The target was the dual-action ribosomal maturation protein DarP from Saccharospirillaceae: MNEFDDTHDDIEWVSKSEMKRDSHRLQAMGERLLGIKKSKLAKFPLNDELLAAIEESKRIKSNEAMRRHLQYIGKIMRVSDIEGIQRELDRLDPSSDLYLRVQNQAEYWREKLIKTEAADAEWFETYPDTDRQTFRNIVRAAKKEQPDDPAAPIAGGKNSKKLLKWIKEQLKK

The starting design was a 72-residue minibinder: GSADEAREIASVHSQFYELADKLLKRILEDVESEEEAEEIAERHWPDADEAWDEISEPGNFELLEELKEAVQ

Structure prediction before any mutation:
């Protein structure tokens, strides 16, 4: 009675040229993942197959085997969260609009937290799960480095840099 | 689990690629079997998409046995 099989993919057929360009793009994305530190990969929406393939690439010695392994990674990429992976790659690329927005927002927050008493409340309204002791300590340390003149530019220092890095980590959550 | 299964599959694939490359190179060193080695290689790796189709399952076992026989 079920003469039609609906397990068929809904992806429309594309020209050979478009399929070839898509395959090269997916392999290039996969190859970029191989160069990313394991600690940074934790934020990527990687399925188990892709994680395993990335891990296995470290054992491959033959250039021929690596080329074939990259094709295998490309196959896995076709069923992966490609948009999510691209977004995380953009966050790491200093030239991308996303990277620059996070950097600019973090610099803005650092200035507000150092110079404006009301900024603390605004922060907790935006990020209510923030550990209050960690926040208080890192912000106070950065304020201590600054001149008393509220018009002065933020002085670069160890704790001002730590605050900026900490803010960027919160913004990426 | 699923993560362990994925690691095992990736390992099987990479080991297959390494062994196939070693066997093919060994066959190509034997002048008497060069034509047979090229026929076997062209049959199993004519391009990337066909390689995916052949190594995905039972083809791995059959391919390895054919390469082993070609070396003898």
């Amino acid at each position: 009675m079920n003469e039609f099989d609906d397990t068929h993919d809904d992806i429309e057929w594309v020209s050979k040229s478009e399929m070839k360009r898509d395959s090269h793009r997916l392999q290039a994305m996969g190859e970029r993942l191989l160069g990313i530190k394991k600690s940074k990969l934790a934020k990527f929406p990687l399925n188990d197959e892709l994680l395993a393939a990335i891990e296995e690439s470290k054992r491959i010695k033959s250039n021929e085997a690596m080329r074939r392994h990259l094709q295998y990674i490309g196959k896995i990429m076709r069923v992966s969260d490609i948009e999510g992976i691209q977004r995380e790659l953009d966050r790491l690329d200093p030239s991308s609009d996303l990277y620059l927005r996070v950097q600019n927002q973090a610099e803005y927050w650092r200035e507000k937290l150092i110079k404006t008493e009301a900024a603390d409340a605004e922060w907790f309204e935006t990020y209510p799960d923030t550990d209050r002791q960690t926040f208080r300590n890192i912000v106070r340390a950065a304020k201590k480095e600054q001149p008393d003149d509220p018009a002065a530019p933020i002085a670069g220092g160890k704790n001002s840099k730590k605050l900026l890095k900490w803010i960027k980590e919160q913004l990426k959550k | 689990g699923s993560a362990d299964e994925a690691r095992e599959i990736a390992s099987v694939h990479s080991q297959f690629y390494e062994l196939a490359d070693k066997l093919l190179k060994r066959i190509l060193e034997d002048v008497e079997s060069e034509e047979e080695a090229e026929e076997i290689a062209e049959r199993h790796w004519p391009d990337a998409d066909e390689a995916w189709d052949e190594i995905s399952e039972p083809g791995n076992f059959e391919l390895l046995e054919e390469l082993k026989e070609a070396v003898q």

The site was mostly helical, running from an acidic stretch of the target (Asp48, Glu49, Glu55, Glu56) around Ala52, through the Ile60–Lys61–Ser62 loop, to a helix bearing Glu64, Ala65, Arg68 and Tyr72. The binder's first helix lay across it. All structures and effects described here came from computation, not experiment.

The first step changed the binder's glutamate 32 to serine, alanine 48 to leucine and tryptophan 52 to tyrosine, and the predicted interface became far stronger. On the second helix, Trp52 had only grazed target Gln71, whereas Tyr52 rested against target Arg68, as aromatic rings often do with arginine. Positions 32 and 48 made no lasting contact, and binder His13 lost its hydrogen bond to target Tyr72. No mutation could be credited alone, and all three entered the running best.

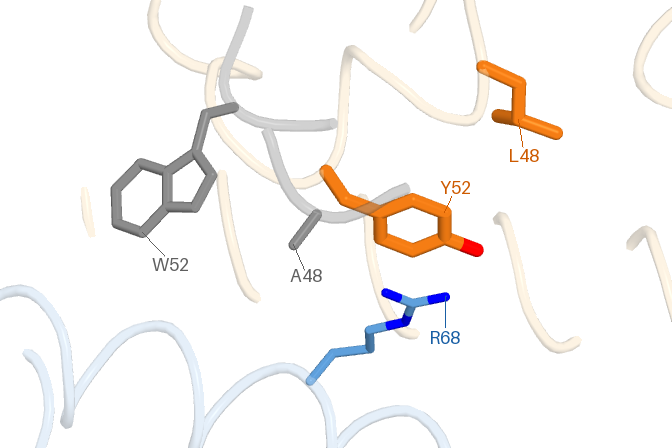
Tryptophan 52 to tyrosine and alanine 48 to leucine with target Arg68, the old binder overlaid on the new pose (old side chains gray, new orange, target blue). Here and below, any dashes link polar atoms that lie close in one sampled model; the discussion ignores those that don't recur across predictions.

With isoleucine 9 to alanine, glutamate 34 to aspartate and alanine 37 to tyrosine, modelled engagement intensified. Position 9 brushed target Tyr72 before and after, while the other two, on the second helix, stayed off the target. Packing shifted elsewhere: binder His13, Glu18 and Trp45 gained target Arg68, Ser62 and Glu64 respectively, while binder Tyr17 lost target His69 and Tyr72, and binder Tyr52 left Arg68. The binder may have settled differently on the site. These mutations were carried forward.

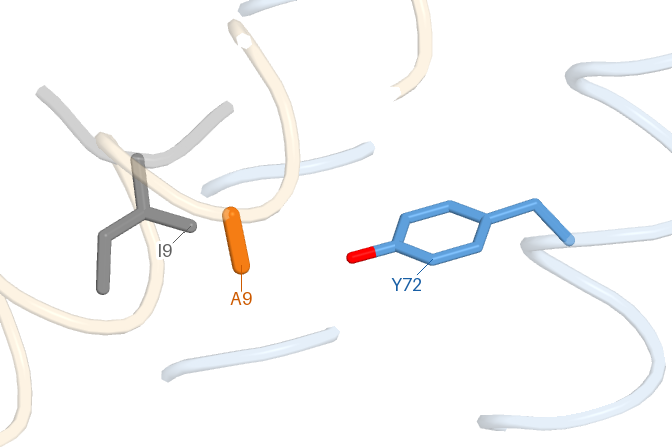
Isoleucine 9 to alanine beside target Tyr72.

With histidine 13 to asparagine, leucine 24 to alanine and glutamate 29 to alanine, the predicted hold loosened greatly, and no reliable pose emerged. His13 had lain against target Arg68 and Tyr72. The other two residues had no regular target contact, though removing the leucine may have weakened the binder's own fold.

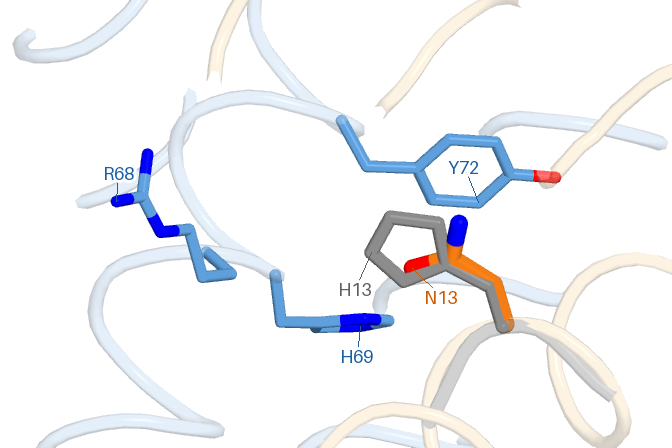
Histidine 13 to asparagine with target Arg68, His69 and Tyr72.

When histidine 13 to asparagine was paired instead with serine 33 to aspartate, binding was expected to be compromised. Asn13 kept target Tyr72 but not Arg68, suggesting that a ring spanned the pair better than a small amide. Loop position 33 remained clear of the target, and new packing between binder Tyr37 and target Glu64 did not compensate.

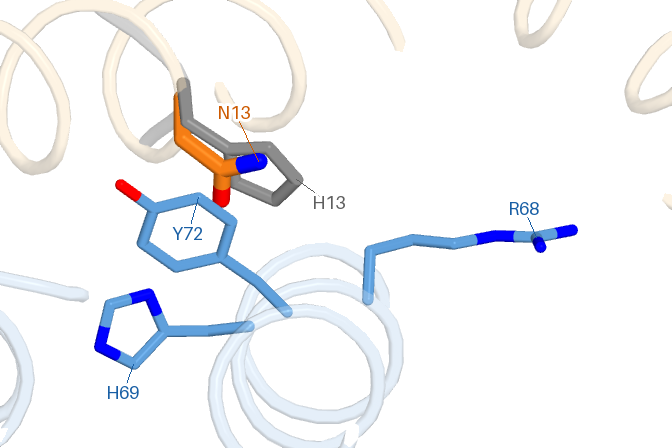
Histidine 13 to asparagine near target Arg68, His69 and Tyr72.

Serine 2 to tyrosine and tyrosine 17 to glutamine yielded a binder predicted to grip far less firmly than the running best, with no dependable placement. Ser2 had only skimmed target Asp48, while Tyr17 had covered target Ala65 and Arg68. Losing that broad ring was a plausible cause, although added bulk at position 2 could not be excluded.

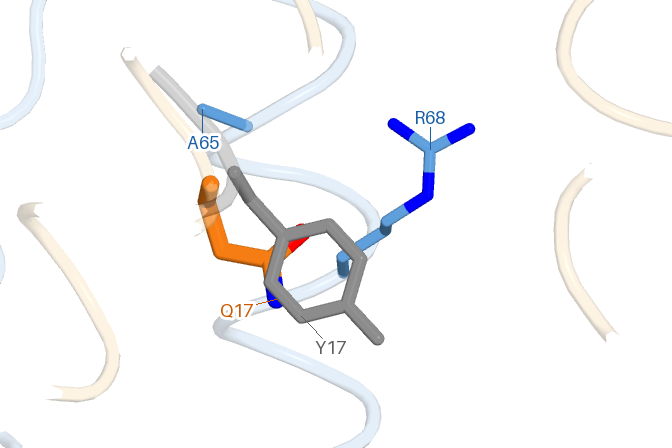
Tyrosine 17 to glutamine with target Ala65 and Arg68.

Under histidine 44 to alanine and proline 58 to glycine, the computed interface became stronger. Neither second-helix position touched the target consistently before or after, so the contacts did not explain the gain. Both mutations joined the running best.

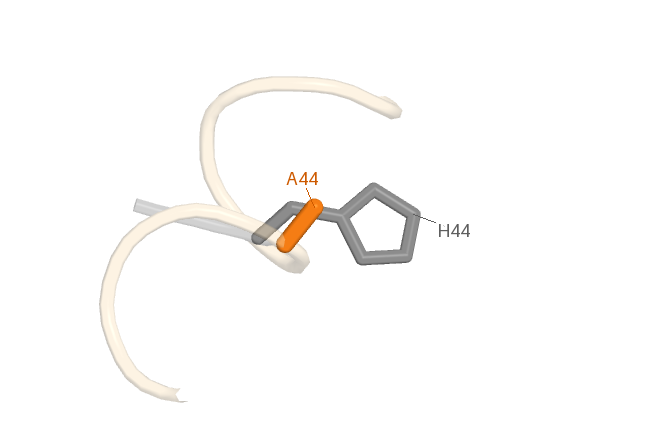
Histidine 44 to alanine, with no target residue near enough to draw.

After alanine 6 to valine, serine 11 to asparagine and glutamate 18 to tyrosine, predicted engagement faded sharply. Glu18 had nestled against the target loop and Ala65, hydrogen bonding to the backbone of Lys61 and Ser62; Tyr18 merely leaned on Ser62. A carboxylate suits exposed backbone amides, and its loss probably outweighed Asn11's new hydrogen bond to target Glu56. Val6 retained the packing against target Asp48 and Glu49.

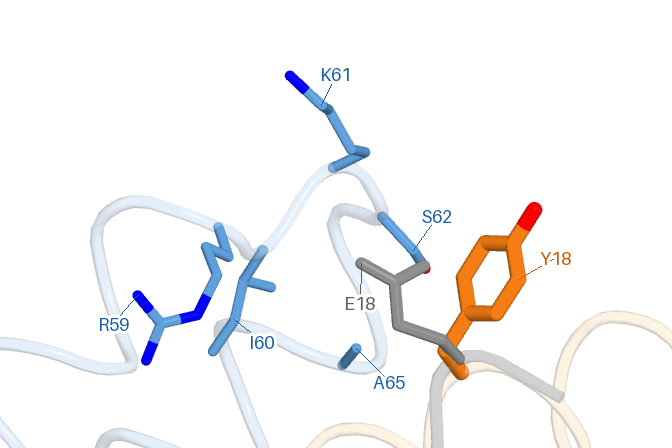
Glutamate 18 to tyrosine with target Arg59 through Ser62 and Ala65.

With glutamate 18 to leucine, aspartate 21 to leucine and tryptophan 45 to tyrosine, the modelled hold loosened greatly and the pose became uncertain. Glu18 and Asp21 had both hydrogen bonded to the target loop, which leucine side chains cannot do. That was a likely cause, though Trp45's contact with target Glu64 may also have mattered.

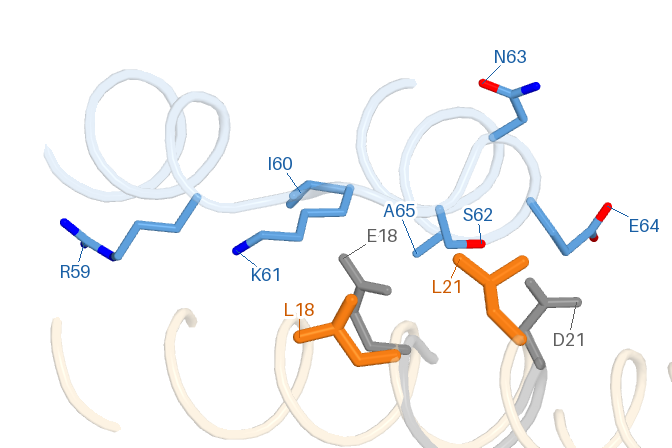
Glutamate 18 and aspartate 21 to leucine, overlaid on the earlier pose beside target Arg59 through Ala65.

Given alanine 6 to isoleucine, serine 11 to glutamate and glutamate 18 to isoleucine, binding was expected to be badly compromised. Ile6 preserved the alanine's contacts, but Ile18 lost the loop hydrogen bonds and scarcely reached target Arg59 and Ala65. Glu11 also brought a negative charge close to target Glu56, probably adding repulsion.

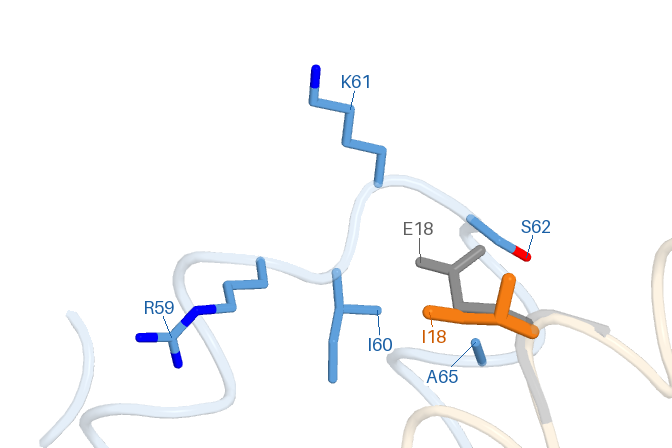
Glutamate 18 to isoleucine with target Arg59 through Ser62 and Ala65.

Alanine 3 to arginine, alanine 10 to leucine and tyrosine 52 to phenylalanine gave a less firm predicted grip. Arg3 formed a salt bridge with target Asp48, and Leu10 extended the alanine's contacts with target Ala52 and Glu56 to Ala53 and Tyr72. However, binder Ala6 came away from Asp48, and position 52 lost its faint touch on Tyr72. The leucine may have been too bulky for close seating.

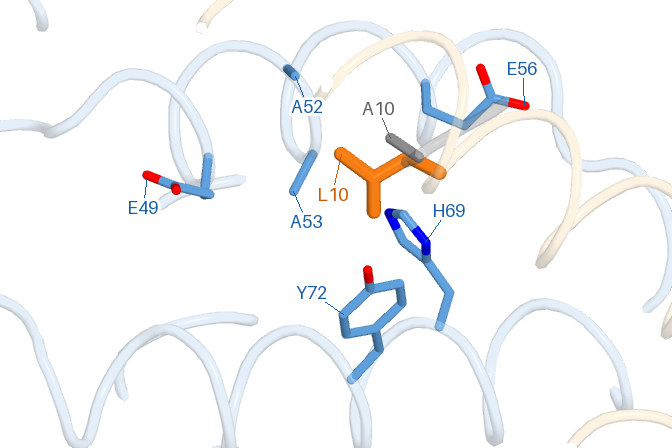
Alanine 10 to leucine among target Ala52, Ala53, Glu56 and Tyr72.

Under alanine 3 to serine, arginine 7 to tyrosine and alanine 10 to glutamate, the predicted interface became far weaker, leaving no trustworthy pose. Ala3 and Arg7 had touched the target only lightly, but Ala10 had sat against its Ala52 and Glu56. A glutamate there plausibly brought both crowding and repulsion.

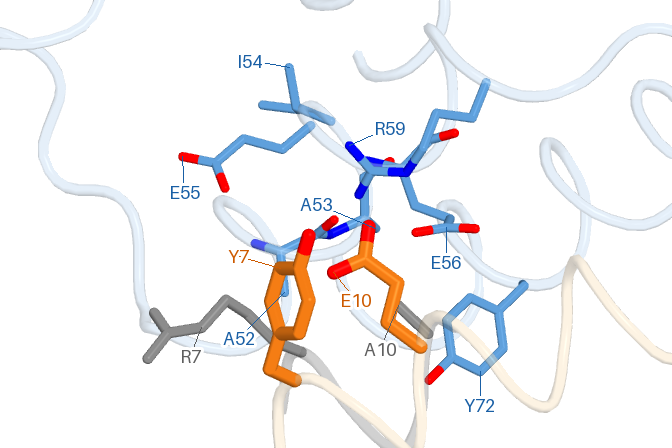
Alanine 10 to glutamate and arginine 7 to tyrosine, overlaid on the earlier pose near target Ala52, Glu55 and Glu56.

With aspartate 21 to glutamate, tryptophan 45 to tyrosine and aspartate 49 to glutamate, computed engagement faded sharply. Each position kept its target partners: Ser62 and Glu64 for Glu21, Glu64 for Tyr45, and Arg68 for Glu49. Tyr45 even added target Arg68, and Glu49 a salt bridge to target Lys75. Yet binder Glu18 lost its packing and backbone hydrogen bond at Ser62, so these conservative changes may have disturbed the fit at the loop.

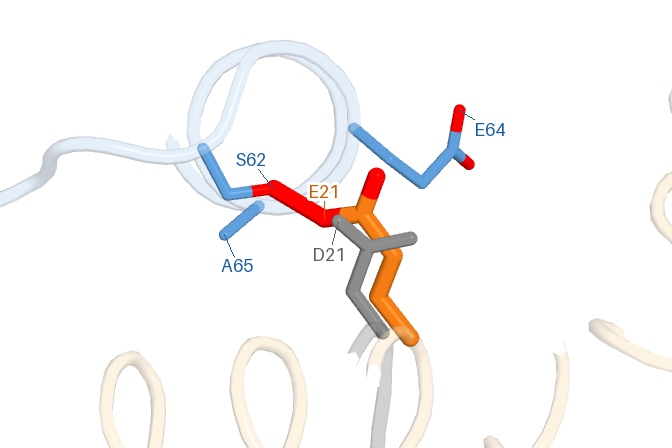
Aspartate 21 to glutamate with target Ser62, Glu64 and Ala65.

With arginine 7 to methionine and aspartate 49 to lysine, the predicted hold loosened greatly. Met7 lay more fully against target Ala52 and Glu55, but the charge reversal removed Asp49's salt bridge with target Arg68, the likelier cause. Binder Glu42 paired with that arginine instead, and binder Trp45 left target Glu64.

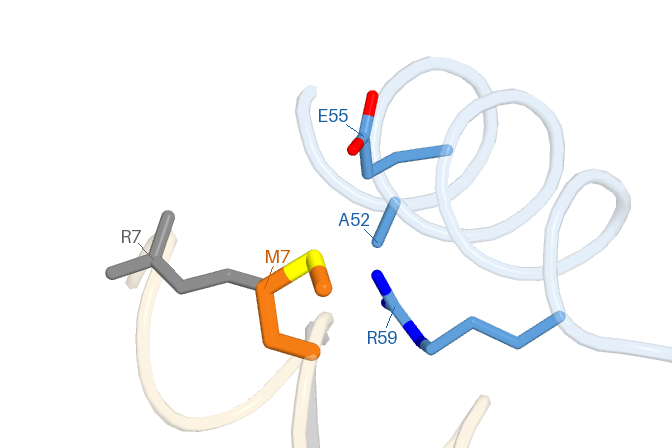
Arginine 7 to methionine with target Ala52, Glu55 and Arg59.

After glycine 1 to methionine, histidine 13 to arginine and glutamate 66 to arginine, binding was expected to suffer. Met1 reached target Glu49, and position 66, on the third helix, stayed clear. Arg13 kept target Tyr72 but traded packing against target Arg68 for a hydrogen bond to its backbone, perhaps a poor exchange that brought like charges together.

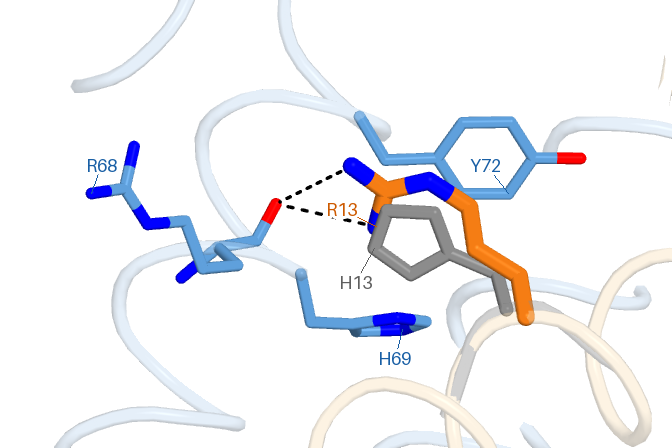
Histidine 13 to arginine with target Arg68, His69 and Tyr72.

Alanine 9 to leucine, alanine 10 to histidine and glutamate 18 to alanine yielded a far weaker modelled grip and no credible pose. The mutations added bulk facing target Tyr72, Ala52 and Glu56 and removed the carboxylate bonded to the loop backbone. Either change could have been responsible.

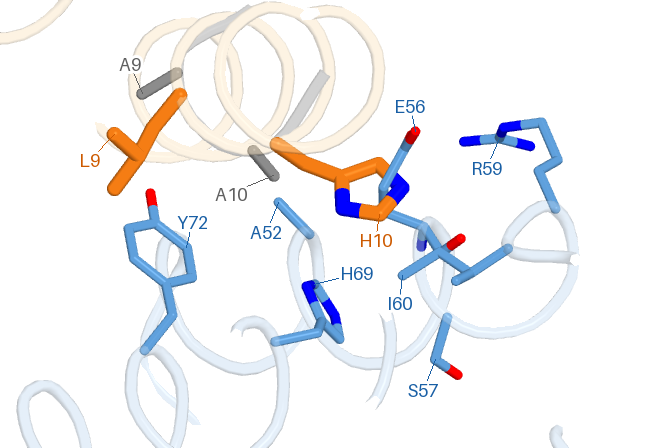
Alanine 10 to histidine and alanine 9 to leucine, overlaid on the earlier pose near target Ala52, Glu56 and Tyr72.

Under tryptophan 45 to lysine and aspartate 49 to valine, the predicted interface became far weaker, and the binder could not be placed reliably. Trp45 had rested on target Glu64 and Asp49 had paired with target Arg68, so the second helix presumably lost its footing.

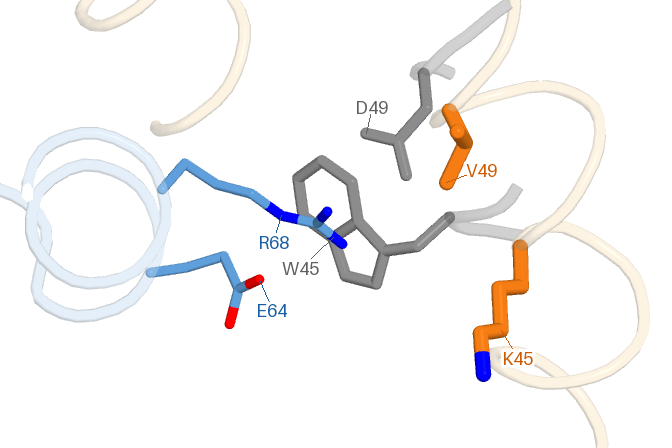
Tryptophan 45 to lysine and aspartate 49 to valine, overlaid on the earlier pose with target Glu64 and Arg68.

The best design overall combined the mutations of the first, second and sixth steps, with a confidently modelled interface predicted to be far better than the starting one: GSADEAREAASVHSQFYELADKLLKRILEDVSSDEEYEEIAERAWPDLDEAYDEISEGGNFELLEELKEAVQ

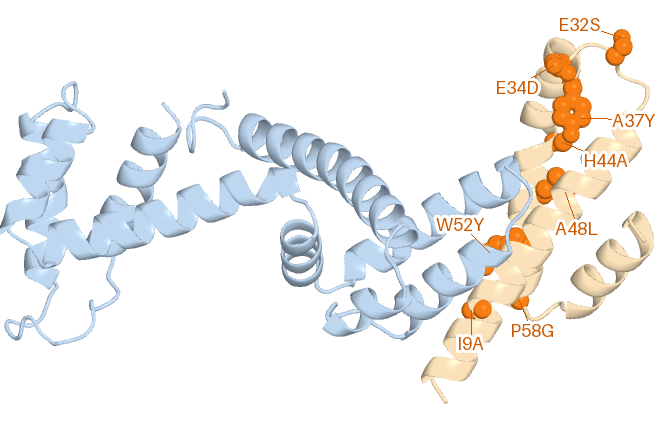
The final complex, with the target pale blue, the binder pale orange and side chains differing from the start as orange spheres.

The predictions favored a first helix with small residues, Ala6 and especially Ala10, against the target's acidic stretch, and with Ser2 and Ser14 hydrogen bonding to target Asp48 and Glu56. They favored rings at binder His13 and Tyr17 around target Arg68, and carboxylates at binder Glu18 and Asp21 for the target loop. On the second helix, they favored Trp45 against target Glu64 and Asp49 opposite target Arg68.

They disfavored variants that replaced binder Glu18 or those rings, enlarged position 10, or removed the negative charge at 49, although mutations always came in groups and individual blame remained an inference. Extra contacts alone did not ensure better predicted binding; the gains came from steps that left these interface residues in place and changed others around them.